# A minibinder against the C-terminal domain of Spo0A

An arginine on a loop stood out at this site, surrounded in the starting model by acidic side chains from the binder's third helix. It belongs to the target, the C-terminal domain of the clostridial sporulation initiation factor Spo0A. All structures and binding outcomes here were computed, and none was measured.

Target sequence: MKYERETCNLLRRLGVNNSYVGFRYTVYGVIRAIANPELLIYISKGLYVEISAEYHTSIGCVERNIRTIISTIWLHGDRQLLNQVFGFELEQKPRNGAFIDALSHYVVEHYYD

Starting minibinder, 72 residues: MSEERVREVARRAREIAEEYEGSDDISGLTRRVWQAYEEVAAGVDPDDEDELDYLEILAFGIFYDARRALRQ

A model of the two together, with the target as the first chain:
Amino acid sequence: MKYERETCNLLRRLGVNNSYVGFRYTVYGVIRAIANPELLIYISKGLYVEISAEYHTSIGCVERNIRTIISTIWLHGDRQLLNQVFGFELEQKPRNGAFIDALSHYVVEHYYD
Amino acid sequence: MSEERVREVARRAREIAEEYEGSDDISGLTRRVWQAYEEVAAGVDPDDEDELDYLEILAFGIFYDARRALRQ
């Protein structure tokens, strides 16, 4: 899928990898949010439904595992890179929606060229 | 999500962008955007995770757009 490699590489640089269940949810979620940003307006009825259907799990499981990705990055990951992804210095841990949205814009902007 | 909250975020976005046009005070801009988010979010049920998520996206979008405009 387009942007998949770039999204995986960015997440690894941030401090997470495939050993986290939420890693694949996050990668797929970013790709879907790039293609259809409206999935983020009501995230539990849009993006989480699509991810949960793709991976045969619940929206609750999707939400928790993406939140774990963010928490791991926040506590043990590259906070400077995370700030670069958002474009400003974060004062508190971002929510799932803002995280996915920021990754989606960053990945597109840095796709090559 | 209420149309009123979306309109309020858009209005504050315009005010903040005008206030910081030409400015290089990124810390001040960030603080102003977070303050605006917190004021709008205060009216939202803290258990309404979808609305809180989207309001945060909108607030960060304001900051992102304003910062890009400053950098040209």

Each mutant was made from the best design so far, the incumbent, and compared with it. Substitutions always refer to the binder.

## Helix 3 and the surface beneath it

The first mutant was Tyr54Gly/Leu58Ile. In helix 3, Tyr54 had rested against the target's Leu40 and Ile41, while Leu58 had no consistent partner. The variant was predicted to bind far less strongly, and it could not be placed reliably on the target. Glycine probably removed packing and loosened the helix, although the two substitutions were not separated.

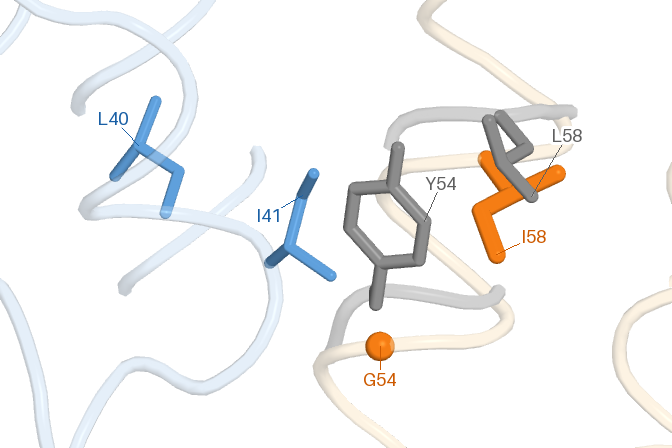
Tyr54Gly/Leu58Ile, with old side chains in gray, new ones in orange, and the target's Leu40 and Ile41 in blue. Each close-up shows one of several predicted models, with close polar atoms joined by dashes; the text goes by what most predictions agree on, which may be fewer bonds.

Tyr54Phe/Ile57Tyr changed the same tyrosine along with Ile57, which sat among the target's Leu40, Gly97, Ala98 and Asp101. The pair appeared to compromise predicted binding severely, and no dependable complex emerged. Phenylalanine preserves the ring at 54, so I suspected crowding at 57, which this pair alone could not establish.

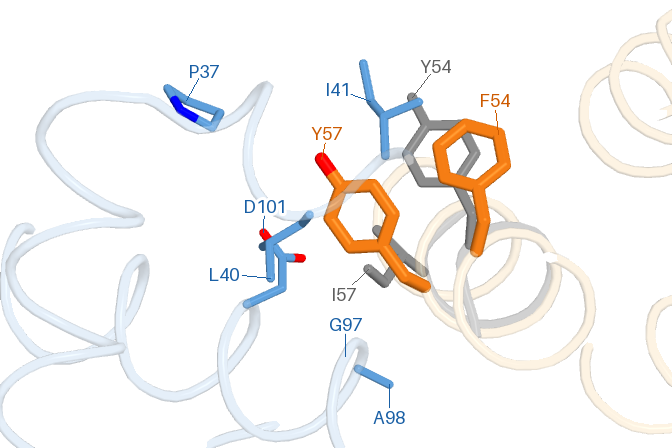
Tyr54Phe/Ile57Tyr beside the target's Leu40, Ile41, Gly97, Ala98 and Asp101.

Asp53Leu/Arg67Leu replaced two charged residues. Asp53 had touched the target's Ile43 and formed a salt bridge with Arg95, the loop arginine; Arg67 had hydrogen-bonded to the target backbone at Gly87. In modelled binding, the mutant was far inferior to the incumbent. Its placement was too uncertain to read contacts from, but leucine could have supplied neither polar interaction.

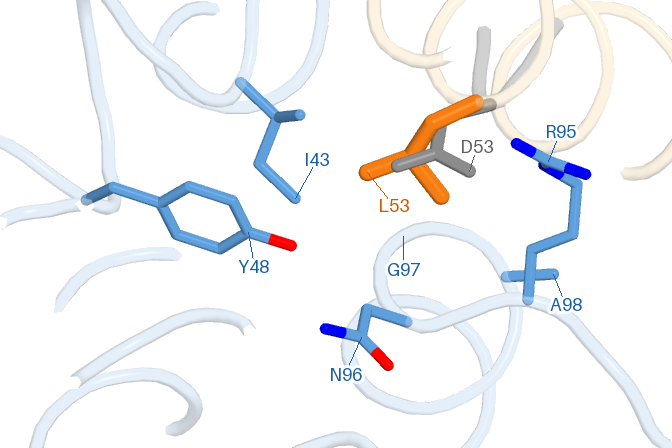
Asp53Leu, overlaid on the earlier design's pose, near the target's Ile43, Arg95 and Gly97.

Arg67Lys exchanged the side chain bonded to the target's Gly87 for another basic one. Introducing it left the computed affinity about the same, and it was not carried forward. Lysine kept the backbone hydrogen bond and lay against Gly87, while the binder's Arg68 lost its salt bridge to the target's Glu109. Either donor seemed adequate here.

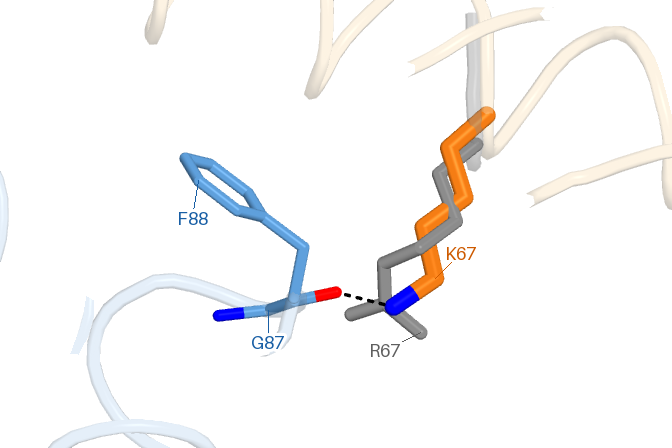
Arg67Lys beside the target's Gly87 and Phe88.

Trp34Gly/Ile57Ser altered the helix 2 tryptophan that leaned on the target's Gln92, together with the isoleucine over Gly97 and Ala98. The variant lost a great deal of predicted affinity and had no trustworthy bound arrangement. Both substitutions removed nonpolar surface, and glycine may also have destabilized helix 2, so either could have been responsible.

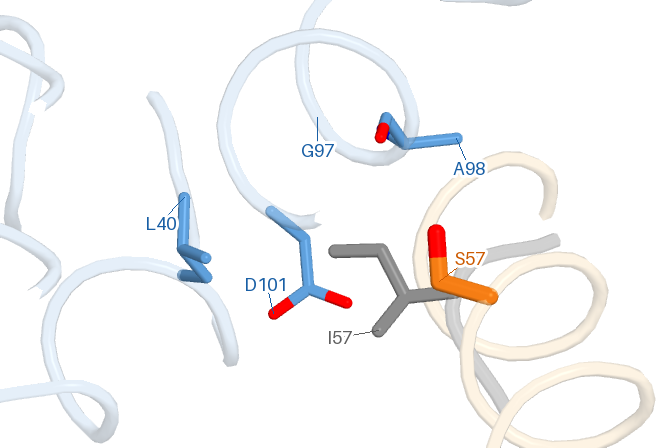
Ile57Ser, overlaid on the earlier design's pose, with the target's Leu40, Gly97, Ala98 and Asp101.

## Around the target's Arg95

Next came Met1His/Glu56Asn. Met1 had lain against the target's Tyr42 and hydrogen-bonded to it through its own backbone; Glu56 had bonded to the backbone of Arg95 and contacted both Arg95 and Ala98. By prediction, this variant bound less strongly. His1 kept the Tyr42 interactions and added packing and a hydrogen bond to the Ile41 backbone. Asn56 still held Arg95 but no longer reached Ala98, which made its shorter side chain a plausible cause.

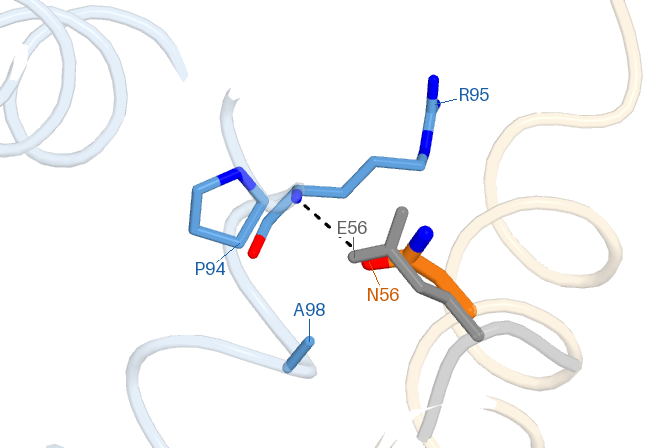
Glu56Asn beside the target's Pro94, Arg95 and Ala98.

Glu56Gln/Tyr64Arg changed that same glutamate, plus Tyr64, which had hydrogen-bonded to the target's Glu109. The pair appeared to boost computed binding greatly and became the incumbent. Gln56 retained the glutamate's contacts, including Ala98, and Arg64 settled against the target's His105. Elsewhere, the binder's Glu38 gained a hydrogen bond to Gln92 and its Asp50 a salt bridge to Lys45, while its Phe60 lost touch with Leu90. Both substitutions made an acidic binder less negative, which may have suited a surface bearing Asp101 and Glu109, but neither could be credited alone.

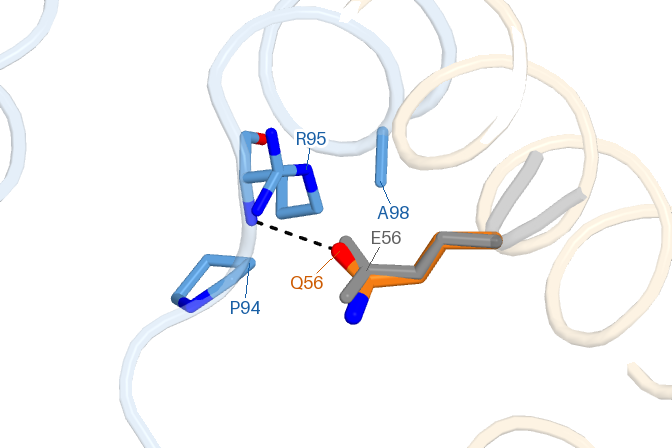
Glu56Gln beside the target's Pro94, Arg95 and Ala98.

On that background, Tyr37Phe/Asp53Thr changed a helix 2 tyrosine that grazed the target's Arg95 and the aspartate paired with that arginine. For predicted binding, the mutant was inferior to the incumbent. Phe37 remained peripheral, and Thr53 contacted Ile43 and Gly97 but not Arg95; the bridge from binder Asp50 to Lys45 also disappeared. Removing the carboxylate and the tyrosine hydroxyl together may have left Arg95 short of polar partners.

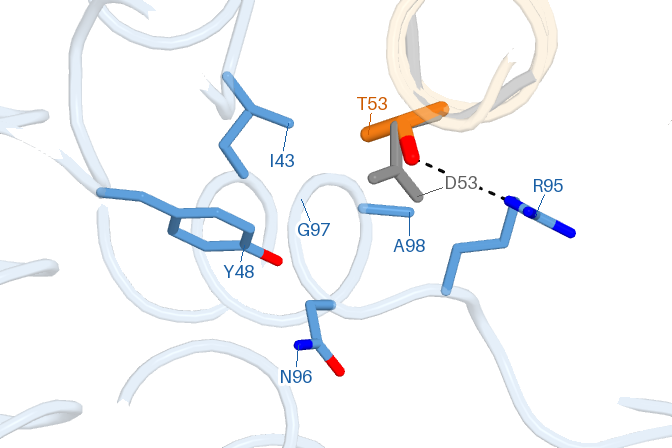
Asp53Thr among the target's Ile43, Tyr48, Arg95 and Gly97.

## The hollow between the target's Leu40 and Asp101

Ile57Lys put a charged side chain where isoleucine had met the target's Leu40, Gly97, Ala98 and Asp101. Introducing it kept the expected affinity about level, so the incumbent retained Ile57. Lysine touched the same residues, with no salt bridge to Asp101 evident. Its flexible hydrocarbon stem presumably stood in for isoleucine.

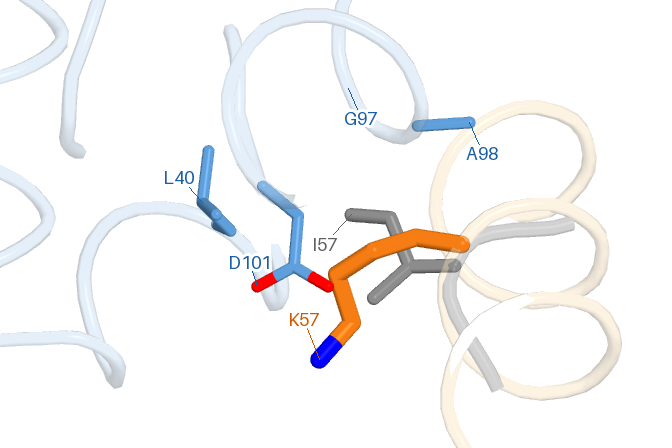
Ile57Lys among the target's Leu40, Gly97, Ala98 and Asp101.

Ile57Tyr, this time alone, placed an aromatic ring in the same hollow. The variant lost much of its predicted affinity. Tyrosine reached Leu40 and Asp101 but not Gly97 or Ala98, and the binder's Met1 and Asp50 lost their links to Ile41 and Lys45, respectively. The ring was probably too bulky to let the helix seat closely.

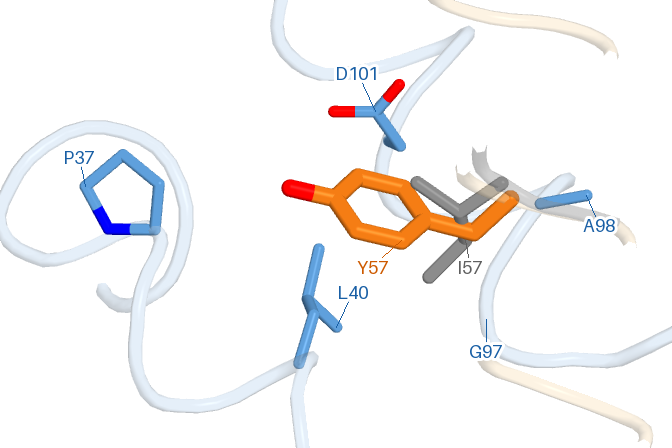
Ile57Tyr with the target's Pro37, Leu40, Gly97, Ala98 and Asp101.

## The two ends of helix 3

Asp50Tyr/Phe60Trp enlarged residues on separate patches. Asp50 had contacted the target's Tyr42, hydrogen-bonded to the side chain and backbone of Ser44, and paired with Lys45; Phe60 had nestled against Phe86, Phe88 and Ala98. The variant was predicted to bind far less strongly, with no credible docking geometry. Tyrosine could hardly have reproduced the aspartate's compact polar network, though tryptophan may also have crowded its patch.

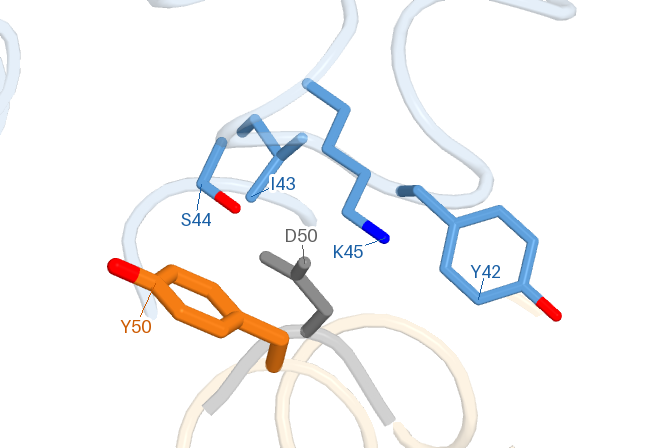
Asp50Tyr beside the target's Tyr42, Ile43, Ser44 and Lys45.

Tyr37Trp/Leu52Trp brought tryptophans near the target's Arg95, which Tyr37 had skimmed and Leu52 had pressed against. The pair appeared to compromise modelled binding badly. Trp52 still met Arg95, Trp37 only brushed Gln92, and the binder's Arg67 gained contact with Phe88. However, its Met1, Glu38 and Asp50 lost their respective interactions with Ile41, Gln92 and Lys45. Such scattered losses suggested that the added bulk had shifted the whole binder.

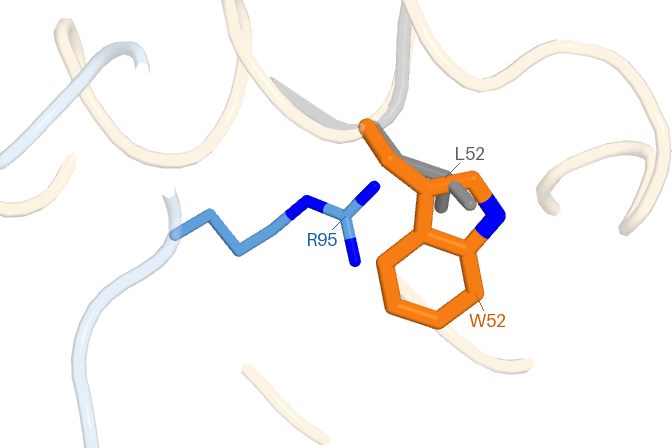
Leu52Trp beside the target's Arg95.

Phe63Leu/Arg68Tyr lay toward the helix's C-terminal end, where Phe63 had touched the target's Phe88 and Arg68 had formed a salt bridge with Glu109. In predicted binding it was superior to the incumbent, and both substitutions were carried forward. Leu63 kept the Phe88 contact, whereas Tyr68 scarcely reached Glu109. The binder's Trp34 now met Phe88 as well, and its Asp53 met Gly97. The smaller leucine may have allowed closer seating, but its effect was not isolated.

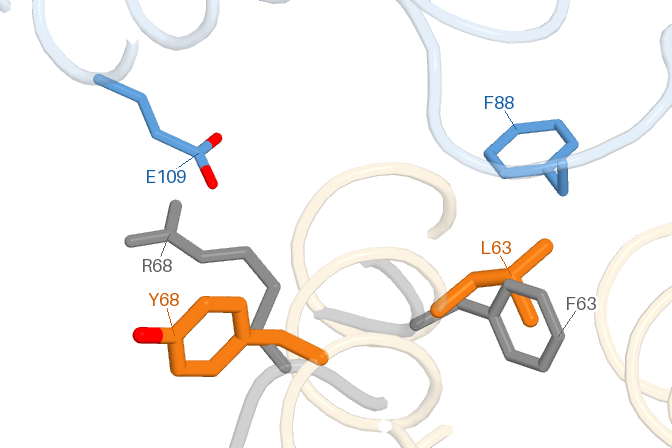
Phe63Leu/Arg68Tyr with the target's Phe88 and Glu109.

## Over the target's Gly97

Asp53Ser shortened the residue that lay against the target's Ile43 and Gly97 and bridged to Arg95. Introducing it left predicted affinity essentially unchanged, and Asp53 stayed. Serine hydrogen-bonded to the Gly97 backbone, while the binder's Tyr37 picked up a hydrogen bond to Arg95. These bonds may have offset the lost salt bridge; the earlier Tyr37Phe/Asp53Thr mutant had lacked the hydroxyl for the second.

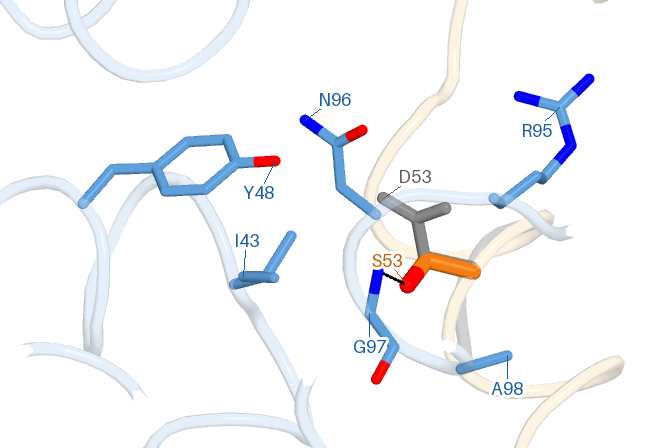
Asp53Ser among the target's Ile43, Tyr48, Arg95 and Gly97.

Ile57Phe replaced the isoleucine spanning the target's Leu40, Gly97, Ala98 and Asp101 with a purely nonpolar ring. This variant lost computed affinity. Like tyrosine, phenylalanine retained only Leu40 and Asp101. The binder's Asp53 left Gly97 and its Asp50 lost a bond to the Ile43 backbone, although its Arg67 gained packing against Gly87 and Phe88. Since lysine had been tolerated, shape seemed to matter more here than hydrophobicity.

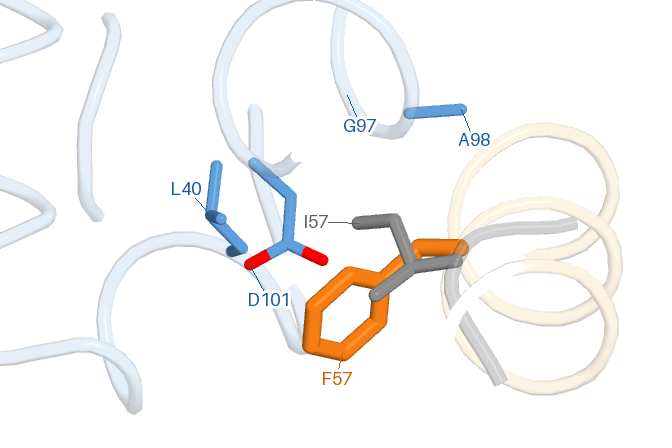
Ile57Phe among the target's Leu40, Gly97, Ala98 and Asp101.

## The target's Phe88 loop

Arg67Val put a small branched residue in place of the arginine that hydrogen-bonded to the target's Gly87 backbone. The variant was predicted to bind more strongly and became the incumbent. Valine made only glancing contact with Gly87 and Phe88, so the contacts did not explain the gain. The hydrogen bond was apparently dispensable, which cast suspicion on Leu53 in the earlier double leucine mutant.

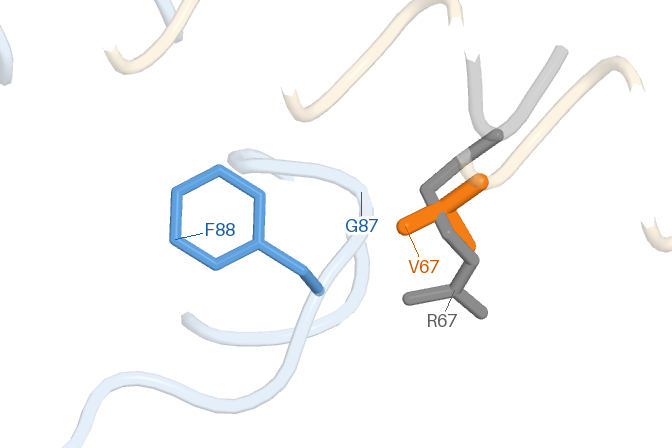
Arg67Val beside the target's Gly87 and Phe88.

Glu38Ser/Phe60Tyr changed the helix 2 glutamate bonded to the target's Gln92 and the ring lying against Phe86, Phe88 and Ala98. The pair appeared neutral for computed binding and was not adopted. Tyr60 kept the ring's contacts, and Ser38 had no lasting partner. The binder's Trp34 lost contact with Phe88 and Leu90, while its Asp53 gained a hydrogen bond to the Gly97 backbone. Gains and losses may have cancelled.

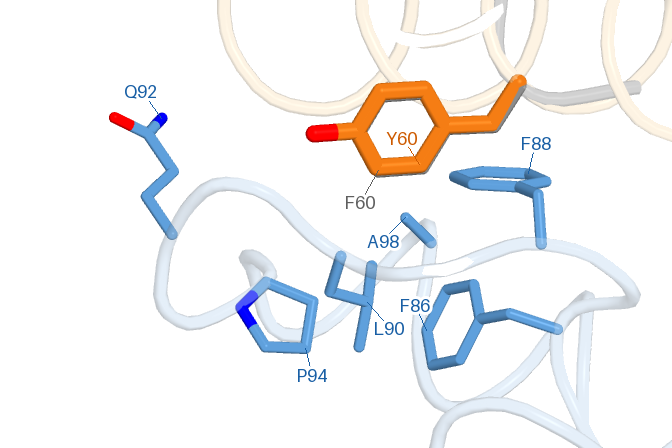
Phe60Tyr with the target's Phe86, Phe88, Leu90 and Ala98.

## The whole interface

The best design overall was Glu56Gln/Phe63Leu/Tyr64Arg/Arg67Val/Arg68Tyr. It was predicted to bind far better than the start, and its interface was modelled with confidence.

Final sequence: MSEERVREVARRAREIAEEYEGSDDISGLTRRVWQAYEEVAAGVDPDDEDELDYLQILAFGILRDAVYALRQ

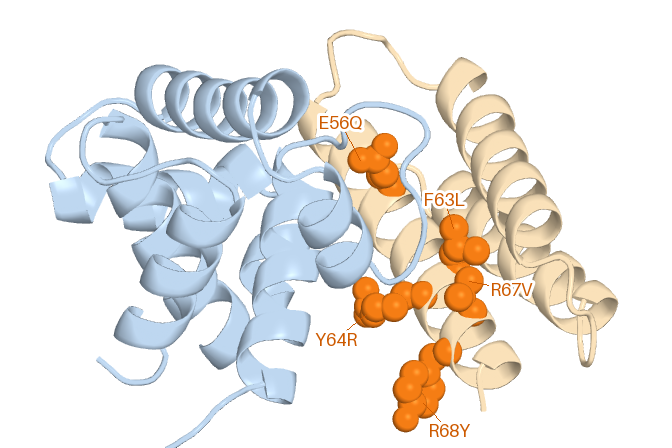
The final complex, with the target pale blue, the binder pale orange and side chains that differ from the start as orange spheres.

The predictions favored a helix seated closely over the target's Gly97 and Ala98, with a slender side chain at binder position 57, either isoleucine or lysine. Toward the helix's start, the preferred design used Asp50 to engage the target from Tyr42 to Lys45, and Met1 and Tyr54 to cover Ile41. The target's Arg95 was enclosed by the binder's Glu49, Leu52, Asp53 and Gln56, the last long enough to reach Ala98. Serine could serve at 53 with Tyr37 present.

Around the target's Phe86 and Phe88, the models favored nonpolar packing from Trp34, Leu63 and a phenylalanine or tyrosine at 60, with Arg64 lying against Phe86 and His105. Valine was preferred to arginine at 67, and polar bonds to the target's Gly87 and Glu109 were not required.

The predictions argued most directly against aromatic rings at 57. On the weaker evidence of paired substitutions, they also disfavored glycine at 34 or 54, serine at 57, leucine or threonine at 53, a shortened side chain at 56, and added bulk such as tyrosine at 50 or tryptophan at 37, 52 or 60.